Side-chain choices in a minibinder for a MaoC family dehydratase

One target tyrosine meets the binder twice, pairing its backbone with a binder strand and touching a binder helix. It belongs to a MaoC family dehydratase from Actinomycetota, faced here by a 77-residue minibinder. All structures and binding outcomes below are computed, not measured at the bench.

Target sequence: MGMNHDMIGHVYPPSKPYLVTSENISAFVKALGDTNPAYADGTVAPPTFPIVVTMNAMDTAFHDPALQLDYSRLVHSDQKFEYLRPIRVGDELTVAASVEEIKPLGTNEIATFKTDVFSGDELVVTGWSKIVVRGPEA

Starting binder: MKKYYFDLDIEVKYDGKTKTLRSVLPDPERKSLNENPSPPVMLKMLKIAMKLALKEELKYGKVIVDFSFTPKEEDEN

Modelled complex:
Amino acid sequence: MGMNHDMIGHVYPPSKPYLVTSENISAFVKALGDTNPAYADGTVAPPTFPIVVTMNAMDTAFHDPALQLDYSRLVHSDQKFEYLRPIRVGDELTVAASVEEIKPLGTNEIATFKTDVFSGDELVVTGWSKIVVRGPEA
Amino acid sequence: MKKYYFDLDIEVKYDGKTKTLRSVLPDPERKSLNENPSPPVMLKMLKIAMKLALKEELKYGKVIVDFSFTPKEEDEN
């Protein structure tokens, strides 16, 4: 009744390219109410910016019937980003999401999704998202 | 009636150094443990993480930004 553990290791198709613009960075910073002048000129994205593209990439997995993930019962519990370099204006980001781990967590399950963020062929950021899915009473 | 909140833990590691923050974020619009943070709470989480992971720290090459949030509930008295 839980998630399909045979999906561990499965890699989803890359997301559509996302062009990083100064306008997109500035809008993200403004939405956060940011007062840090390091990001004011919109040339380098803040360290949480990849969430914009990694969540969209994981949405494909959340709606994959083969994974058997009940998205009505999911909660995002952890987010990790490991940068090889900052994201900059002009990057065209694509994300490859994969199912890294599914394991029991009491009466629930926890899944770890890996999201590799590329600009062209260059890996820029790796993300890991932990999703807790509560068990149904079925 | 239940109150909902998140325990937020943020850790930024770079150049052998670690910065940490712990916070409690009420989410009064939330109705169950099975919901993600409401938009205002999500924005607050991202803002707190941004303060810890400064642009300058990204210049040291490999930087890890790790945050976790644990949904919690307690009964109203």

Each variant is made from the current lead and compared with it, and the lead changes only where stated. Substituted residues are the binder's, and the partners they contact are the target's.

1. Q: Met50, in the binder helix, touches target Leu32, Asp34, Tyr39 and Pro46, while strand residue Ser68 grazes Ser77 and Asp78. Do Met50 to Asp and Ser68 to Lys improve recognition? A: Yes, predicted recognition improves greatly, and this becomes the current lead. Asp50 hydrogen-bonds to the backbone and side chain of Thr48, and Lys68 rests against Asp78. These contacts plausibly outweigh repulsion between Asp50 and target Asp34, though neither substitution is tested alone.

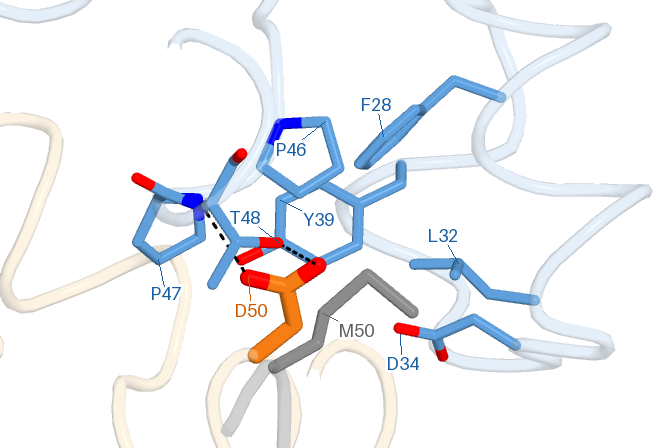
Met50 to Asp, with the old side chain gray, the new one orange, and target residues including Asp34 and Thr48 blue. Here and below, any dashes link polar atoms that lie close in one sampled model; the description keeps to bonds found in a majority of the models.

2. Q: Asp50 bonds to Thr48, and helix residue Leu58 touches Pro47 and Tyr83. Does the variant with Asp50 to His and Leu58 to Phe hold on more tightly? A: Seemingly not; its modelled grip loosens sharply. His50 bonds to Asp34 instead, and Phe58 meets Tyr83 and Pro86. Losing the Thr48 bonds is a likely cause.

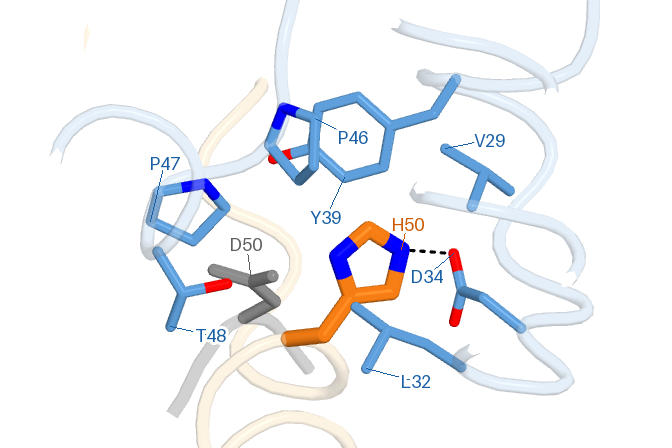
Asp50 to His near target Asp34, Tyr39 and Thr48.

3. Q: Helix residue Lys55 contacts Ala38, Tyr39 and Val44, and strand residue Phe69 lies against His76 and Ser77. Would Lys55 to Met with Phe69 to Ser be affinity-maturing? A: No, predicted affinity stays flat. Met55 gives up a hydrogen bond to Ala38 but reaches Pro86. Ser69 keeps the backbone pairing with Ser77, suggesting that the ring is dispensable.

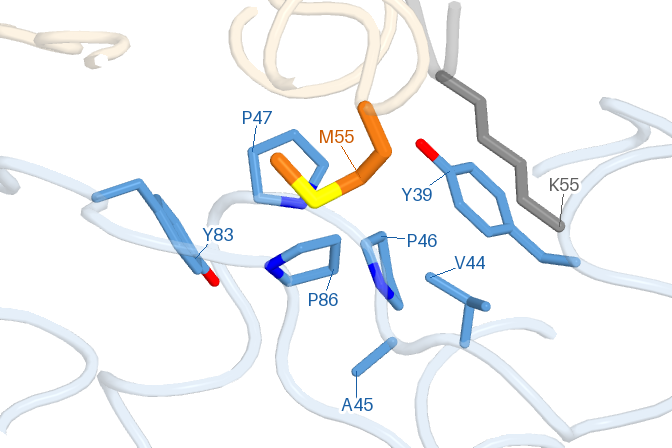
Lys55 to Met near target Tyr39, Val44 and Pro86.

4. Q: Helix residue Leu46 nestles among target Phe28, Leu32, Thr48 and Ile51. What happens to binding with Leu46 to Thr? A: Binding is predicted to deteriorate severely. Thr46 reaches only Leu32, and is probably too short and polar for this largely hydrophobic pocket.

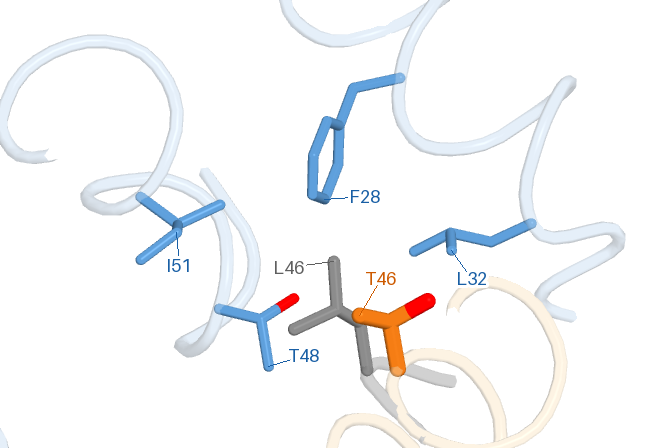
Leu46 to Thr among target Phe28, Leu32, Thr48 and Ile51.

5. Q: Helix residue Met42 has no lasting contact, and strand residue Val65 pairs its backbone with Phe81. Do Met42 to Phe and Val65 to Ile confer improved recognition? A: Yes, computed recognition improves greatly, and both enter the current lead. Phe42 reaches Ile51, while Ile65 keeps the pairing and adds Pro47. Either or both may help by burying more nonpolar surface.

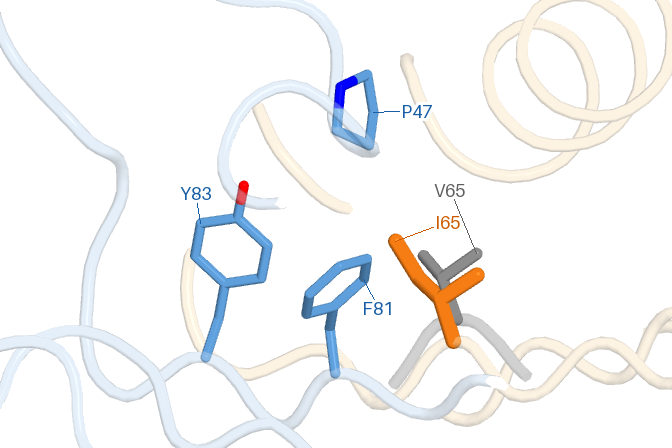
Val65 to Ile beside target Pro47, Phe81 and Tyr83.

6. Q: Helix residue Lys47 lies along Leu32, Gly33 and Asp34, and Asp50 bonds to Thr48. Does the variant with Lys47 to Arg and Asp50 to Phe hold on more tightly? A: Seemingly not; its predicted grip is far looser. Arg47 loses a hydrogen bond to the Gly33 backbone. Phe50 spreads over Tyr39 and its neighbours but forfeits the Thr48 bonds, so broader contact apparently cannot replace these polar links.

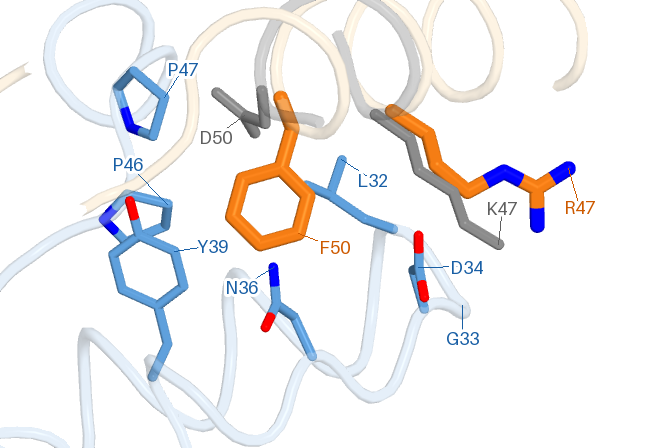
Asp50 to Phe and Lys47 to Arg near target Gly33, Asp34 and Tyr39.

7. Q: Phe69 touches His76 and pairs with Ser77. Would Phe69 to Arg be an affinity-maturing change? A: No, it erodes predicted affinity badly. Arg69 keeps the pairing and even bonds to the His76 backbone, while binder Phe42 loses Ile51. Since serine is tolerated here, arginine's charge may be at fault, but the local contacts do not explain the loss.

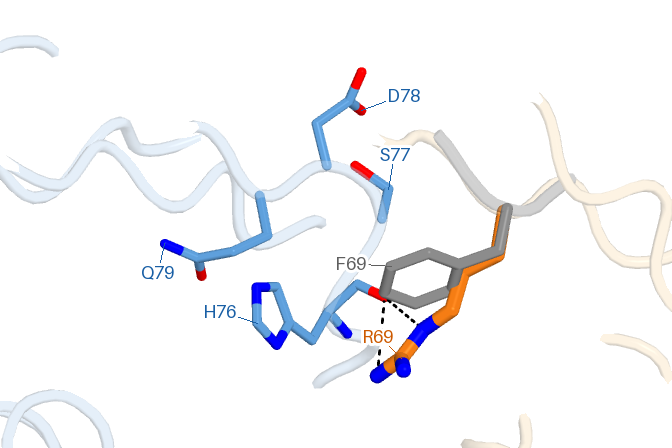
Phe69 to Arg beside target His76, Ser77 and Asp78.

8. Q: Helix residue Leu43 touches Leu32, and Leu46 touches Phe28, Leu32 and Thr48. What happens when the binder carries Leu43 to Val and Leu46 to Ile? A: Modelled binding deteriorates greatly. Both retain Leu32, but Ile46 misses Phe28 and binder Phe42 loses Ile51. Side chains that branch near the backbone may suit this helix and pocket poorly.

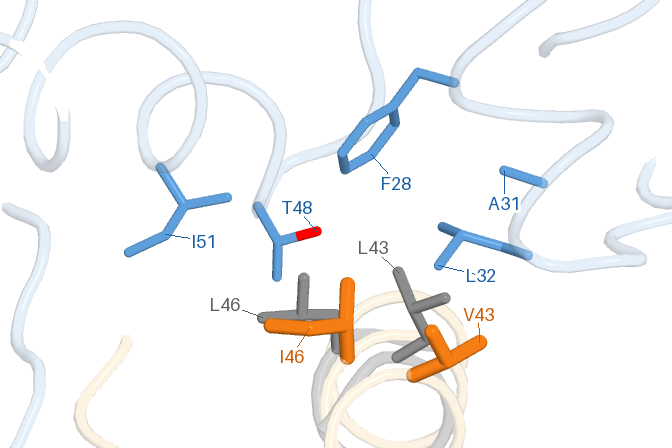
Leu46 to Ile and Leu43 to Val near target Phe28, Leu32 and Thr48.

9. Q: Glu57, late in the helix, lies against Pro47 and Pro86. Does Glu57 to Leu confer improved recognition? A: Yes, predicted recognition improves, and Leu57 joins the current lead. It keeps both prolines and adds Tyr83, which binder Ile65 now touches too. These rings presumably prefer a hydrocarbon neighbour to a charged one.

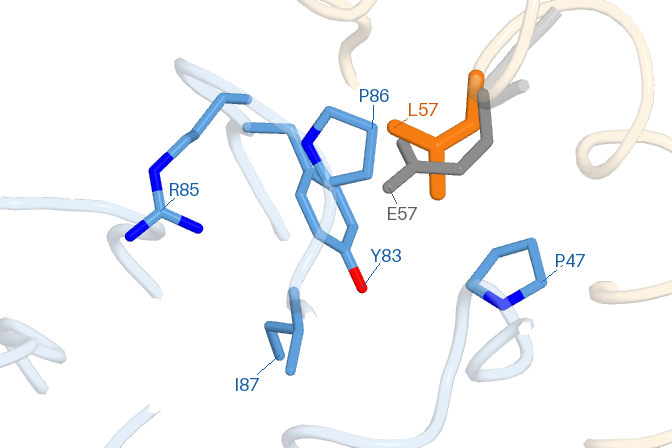
Glu57 to Leu among target Pro47, Tyr83 and Pro86.

10. Q: Binder loop residue Asn36 touches Val75 and bonds to the backbones of Leu74 and His76. Does the Asn36 to Leu variant hold on more tightly? A: Seemingly not; its computed grip loosens. Leu36 touches Val75 and His76, but its side chain cannot form hydrogen bonds, which probably explains the cost.

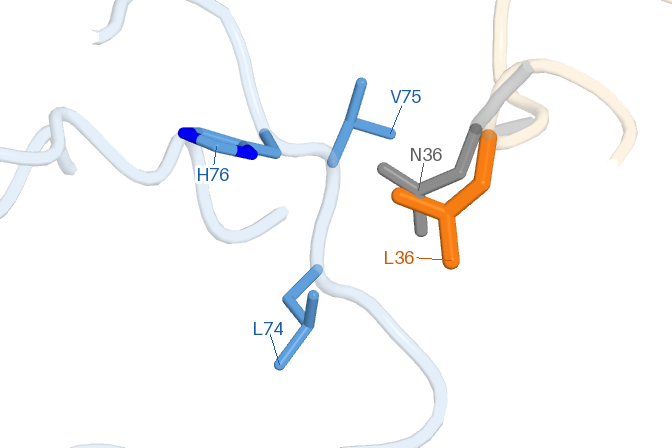
Asn36 to Leu beside target Leu74, Val75 and His76.

11. Q: Asn36 makes those same bonds, and loop residue Lys62 leans on Leu84. Would Asn36 to Ser with Lys62 to Arg mature affinity? A: No, expected affinity stays flat. Arg62 keeps Leu84, and Ser36 still bonds to the His76 backbone, which may be why it fares better than leucine.

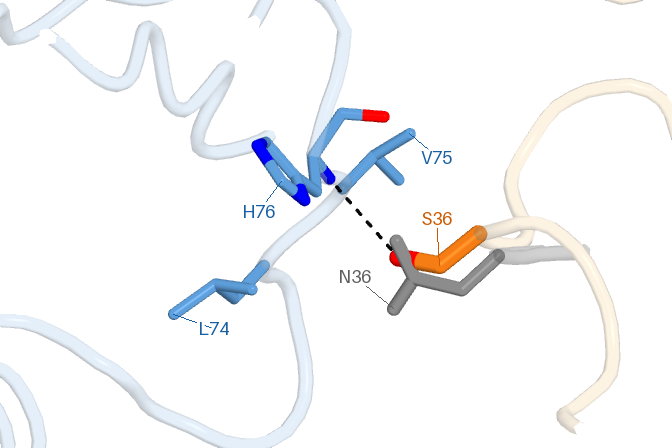
Asn36 to Ser beside target Leu74, Val75 and His76.

12. Q: Pro26, in another binder strand, makes no persistent contact, while Lys47 touches Leu32 and Asp34 and bonds to Gly33. What happens with Pro26 to Tyr and Lys47 to Ala? A: Predicted binding stays about level. Tyr26 finds no partner and Ala47 keeps only Leu32, so the Gly33 bond looks expendable. That points toward position 50 as the trouble in variant 6.

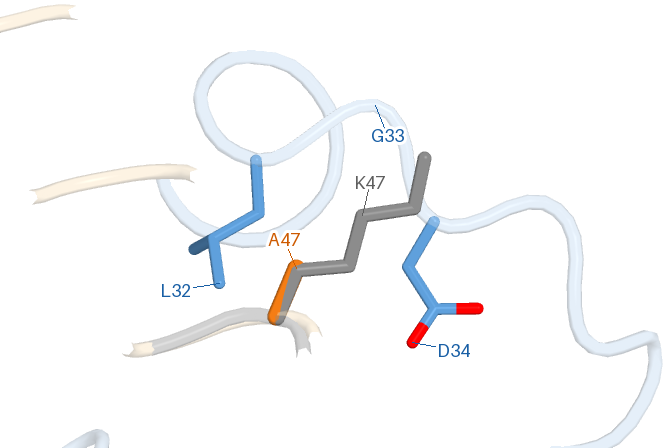
Lys47 to Ala near target Leu32, Gly33 and Asp34.

13. Q: Helix residue Lys51 forms a salt bridge with Asp34, and Phe69 contacts His76 and Ser77. Do Lys51 to Gln and Phe69 to Trp improve recognition? A: No; modelled recognition is essentially unaffected. Gln51 only brushes Asp34, while Trp69 bonds to the His76 backbone and extends to Asp78 and Gln79. The effects may cancel, or both may be small.

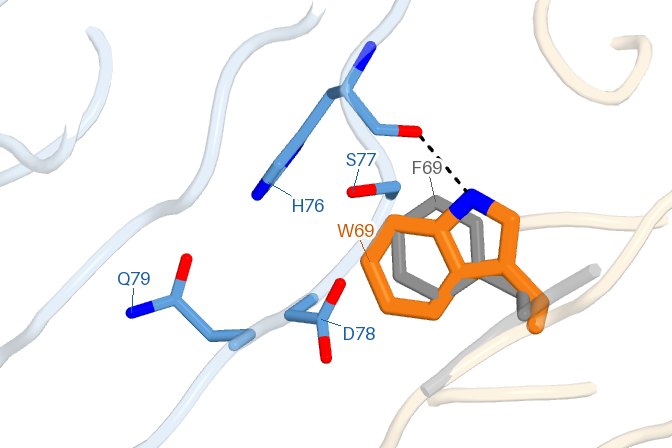
Phe69 to Trp along target His76, Ser77, Asp78 and Gln79.

14. Q: Lys62 rests on Leu84. Does the Lys62 to Ile variant hold on more tightly? A: Seemingly not; its predicted grip stays similar. Ile62 keeps that contact, as arginine does, so charge seems unimportant here.

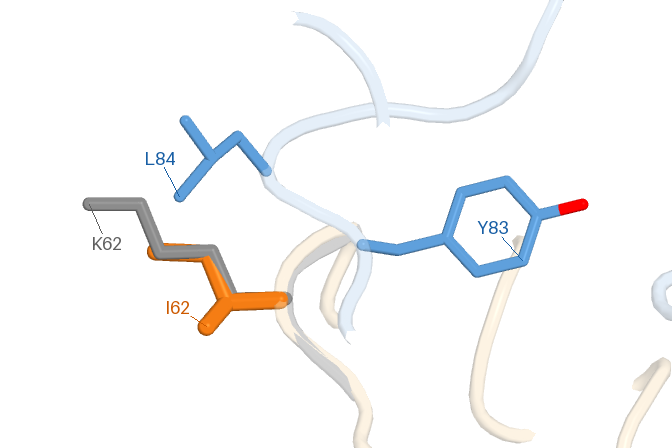
Lys62 to Ile beside target Tyr83 and Leu84.

15. Q: Phe42 touches Ile51, and Leu58 now touches Val44. Would Phe42 to Tyr with Leu58 to Phe be affinity-maturing? A: No, computed affinity stays flat. Tyr42 only skims Ile51 and His76, while Phe58 adds Pro86. The apparent tolerance of Phe58 suggests that His50 drives the loss in variant 2.

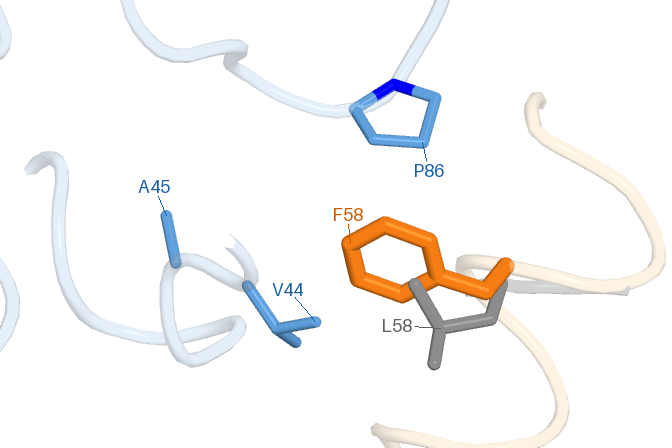
Leu58 to Phe near target Val44, Ala45 and Pro86.

16. Q: Lys68 lies against Asp78. What happens to binding with Lys68 to Asn? A: Binding is expected to stay level. Asn68 keeps the contact without a positive charge, hinting that Asp50 matters more in variant 1.

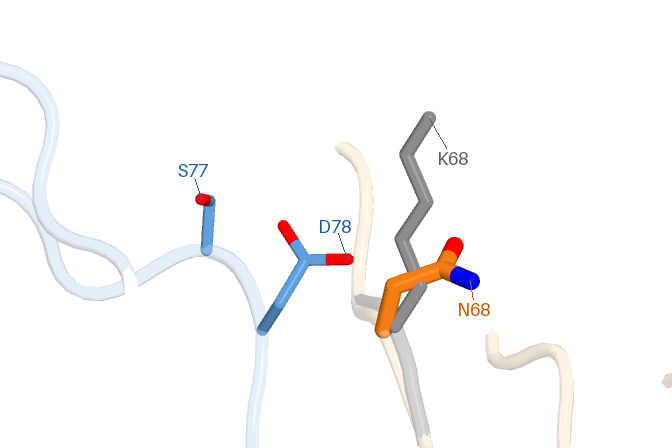
Lys68 to Asn beside target Ser77 and Asp78.

17. Q: Leu46 contacts Phe28, Leu32 and Thr48, and strand residue Asp66 touches Lys80 near the like-charged Asp78. Do Leu46 to Arg and Asp66 to Pro improve recognition? A: No, predicted recognition worsens. Arg46 keeps only Thr48, and Pro66 still touches Lys80. A charge in the hydrophobic pocket, a proline in the strand, or both could be responsible.

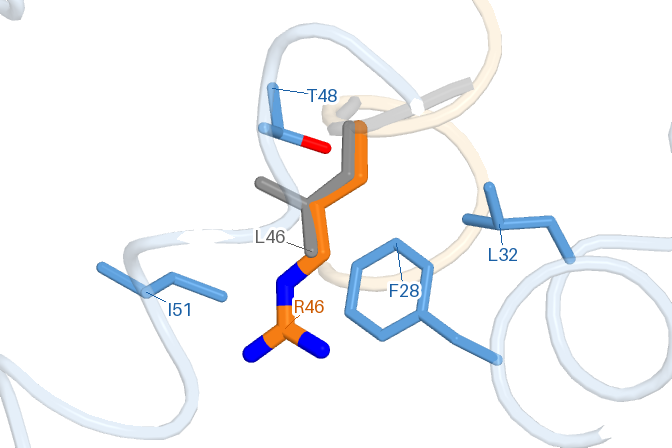
Leu46 to Arg among target Phe28, Leu32, Thr48 and Ile51.

18. Q: In the binder strand, Val63 touches and pairs with Tyr83, and Ile64 lies across Lys80 and Glu82. Does the variant with Val63 to Leu and Ile64 to Phe hold on more tightly? A: Seemingly not; its modelled grip stays similar. Leu63 retains just the backbone pairing and Phe64 keeps both partners, so the pairing may matter more than side-chain shape here.

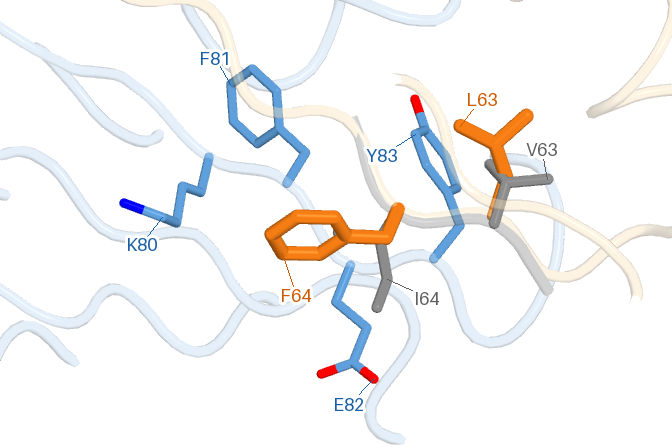
Ile64 to Phe and Val63 to Leu along target Lys80, Glu82 and Tyr83.

The best design overall is variant 9, predicted to bind far better than the start. It carries Met42 to Phe, Met50 to Asp, Glu57 to Leu, Val65 to Ile and Ser68 to Lys.

Final binder: MKKYYFDLDIEVKYDGKTKTLRSVLPDPERKSLNENPSPPVFLKMLKIADKLALKELLKYGKVIIDFKFTPKEEDEN

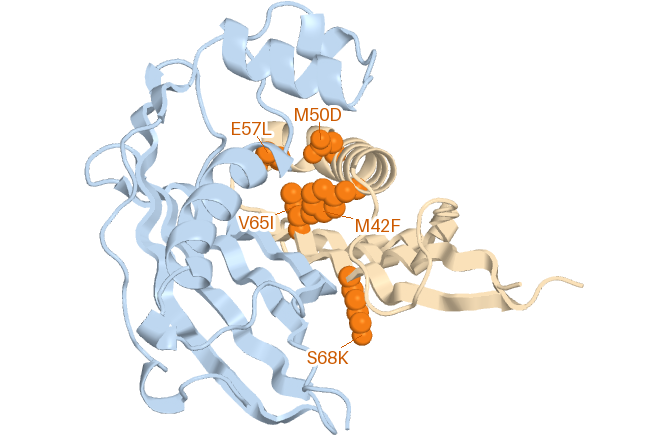
The final complex, with the target pale blue, the binder pale orange and the substituted side chains as orange spheres.

What does this target want? The predictions favor a binder strand whose positions 63, 65, 67 and 69 pair with the backbones of target Tyr83, Phe81, Gln79 and Ser77. On the binder helix, they favor leucine at 46 against Phe28 and Leu32, aspartate at 50 bonding to Thr48, and a hydrophobic residue at 57 among Pro47, Tyr83 and Pro86. Binder Phe42 and Ile65 are favored as a pair, as is a small hydrogen-bonding side chain at 36. Binder positions 47, 62 and 68 appear tolerant. The predictions argue against short polar, beta-branched or charged residues at 46, rings at 50, leucine at 36 and arginine at 69.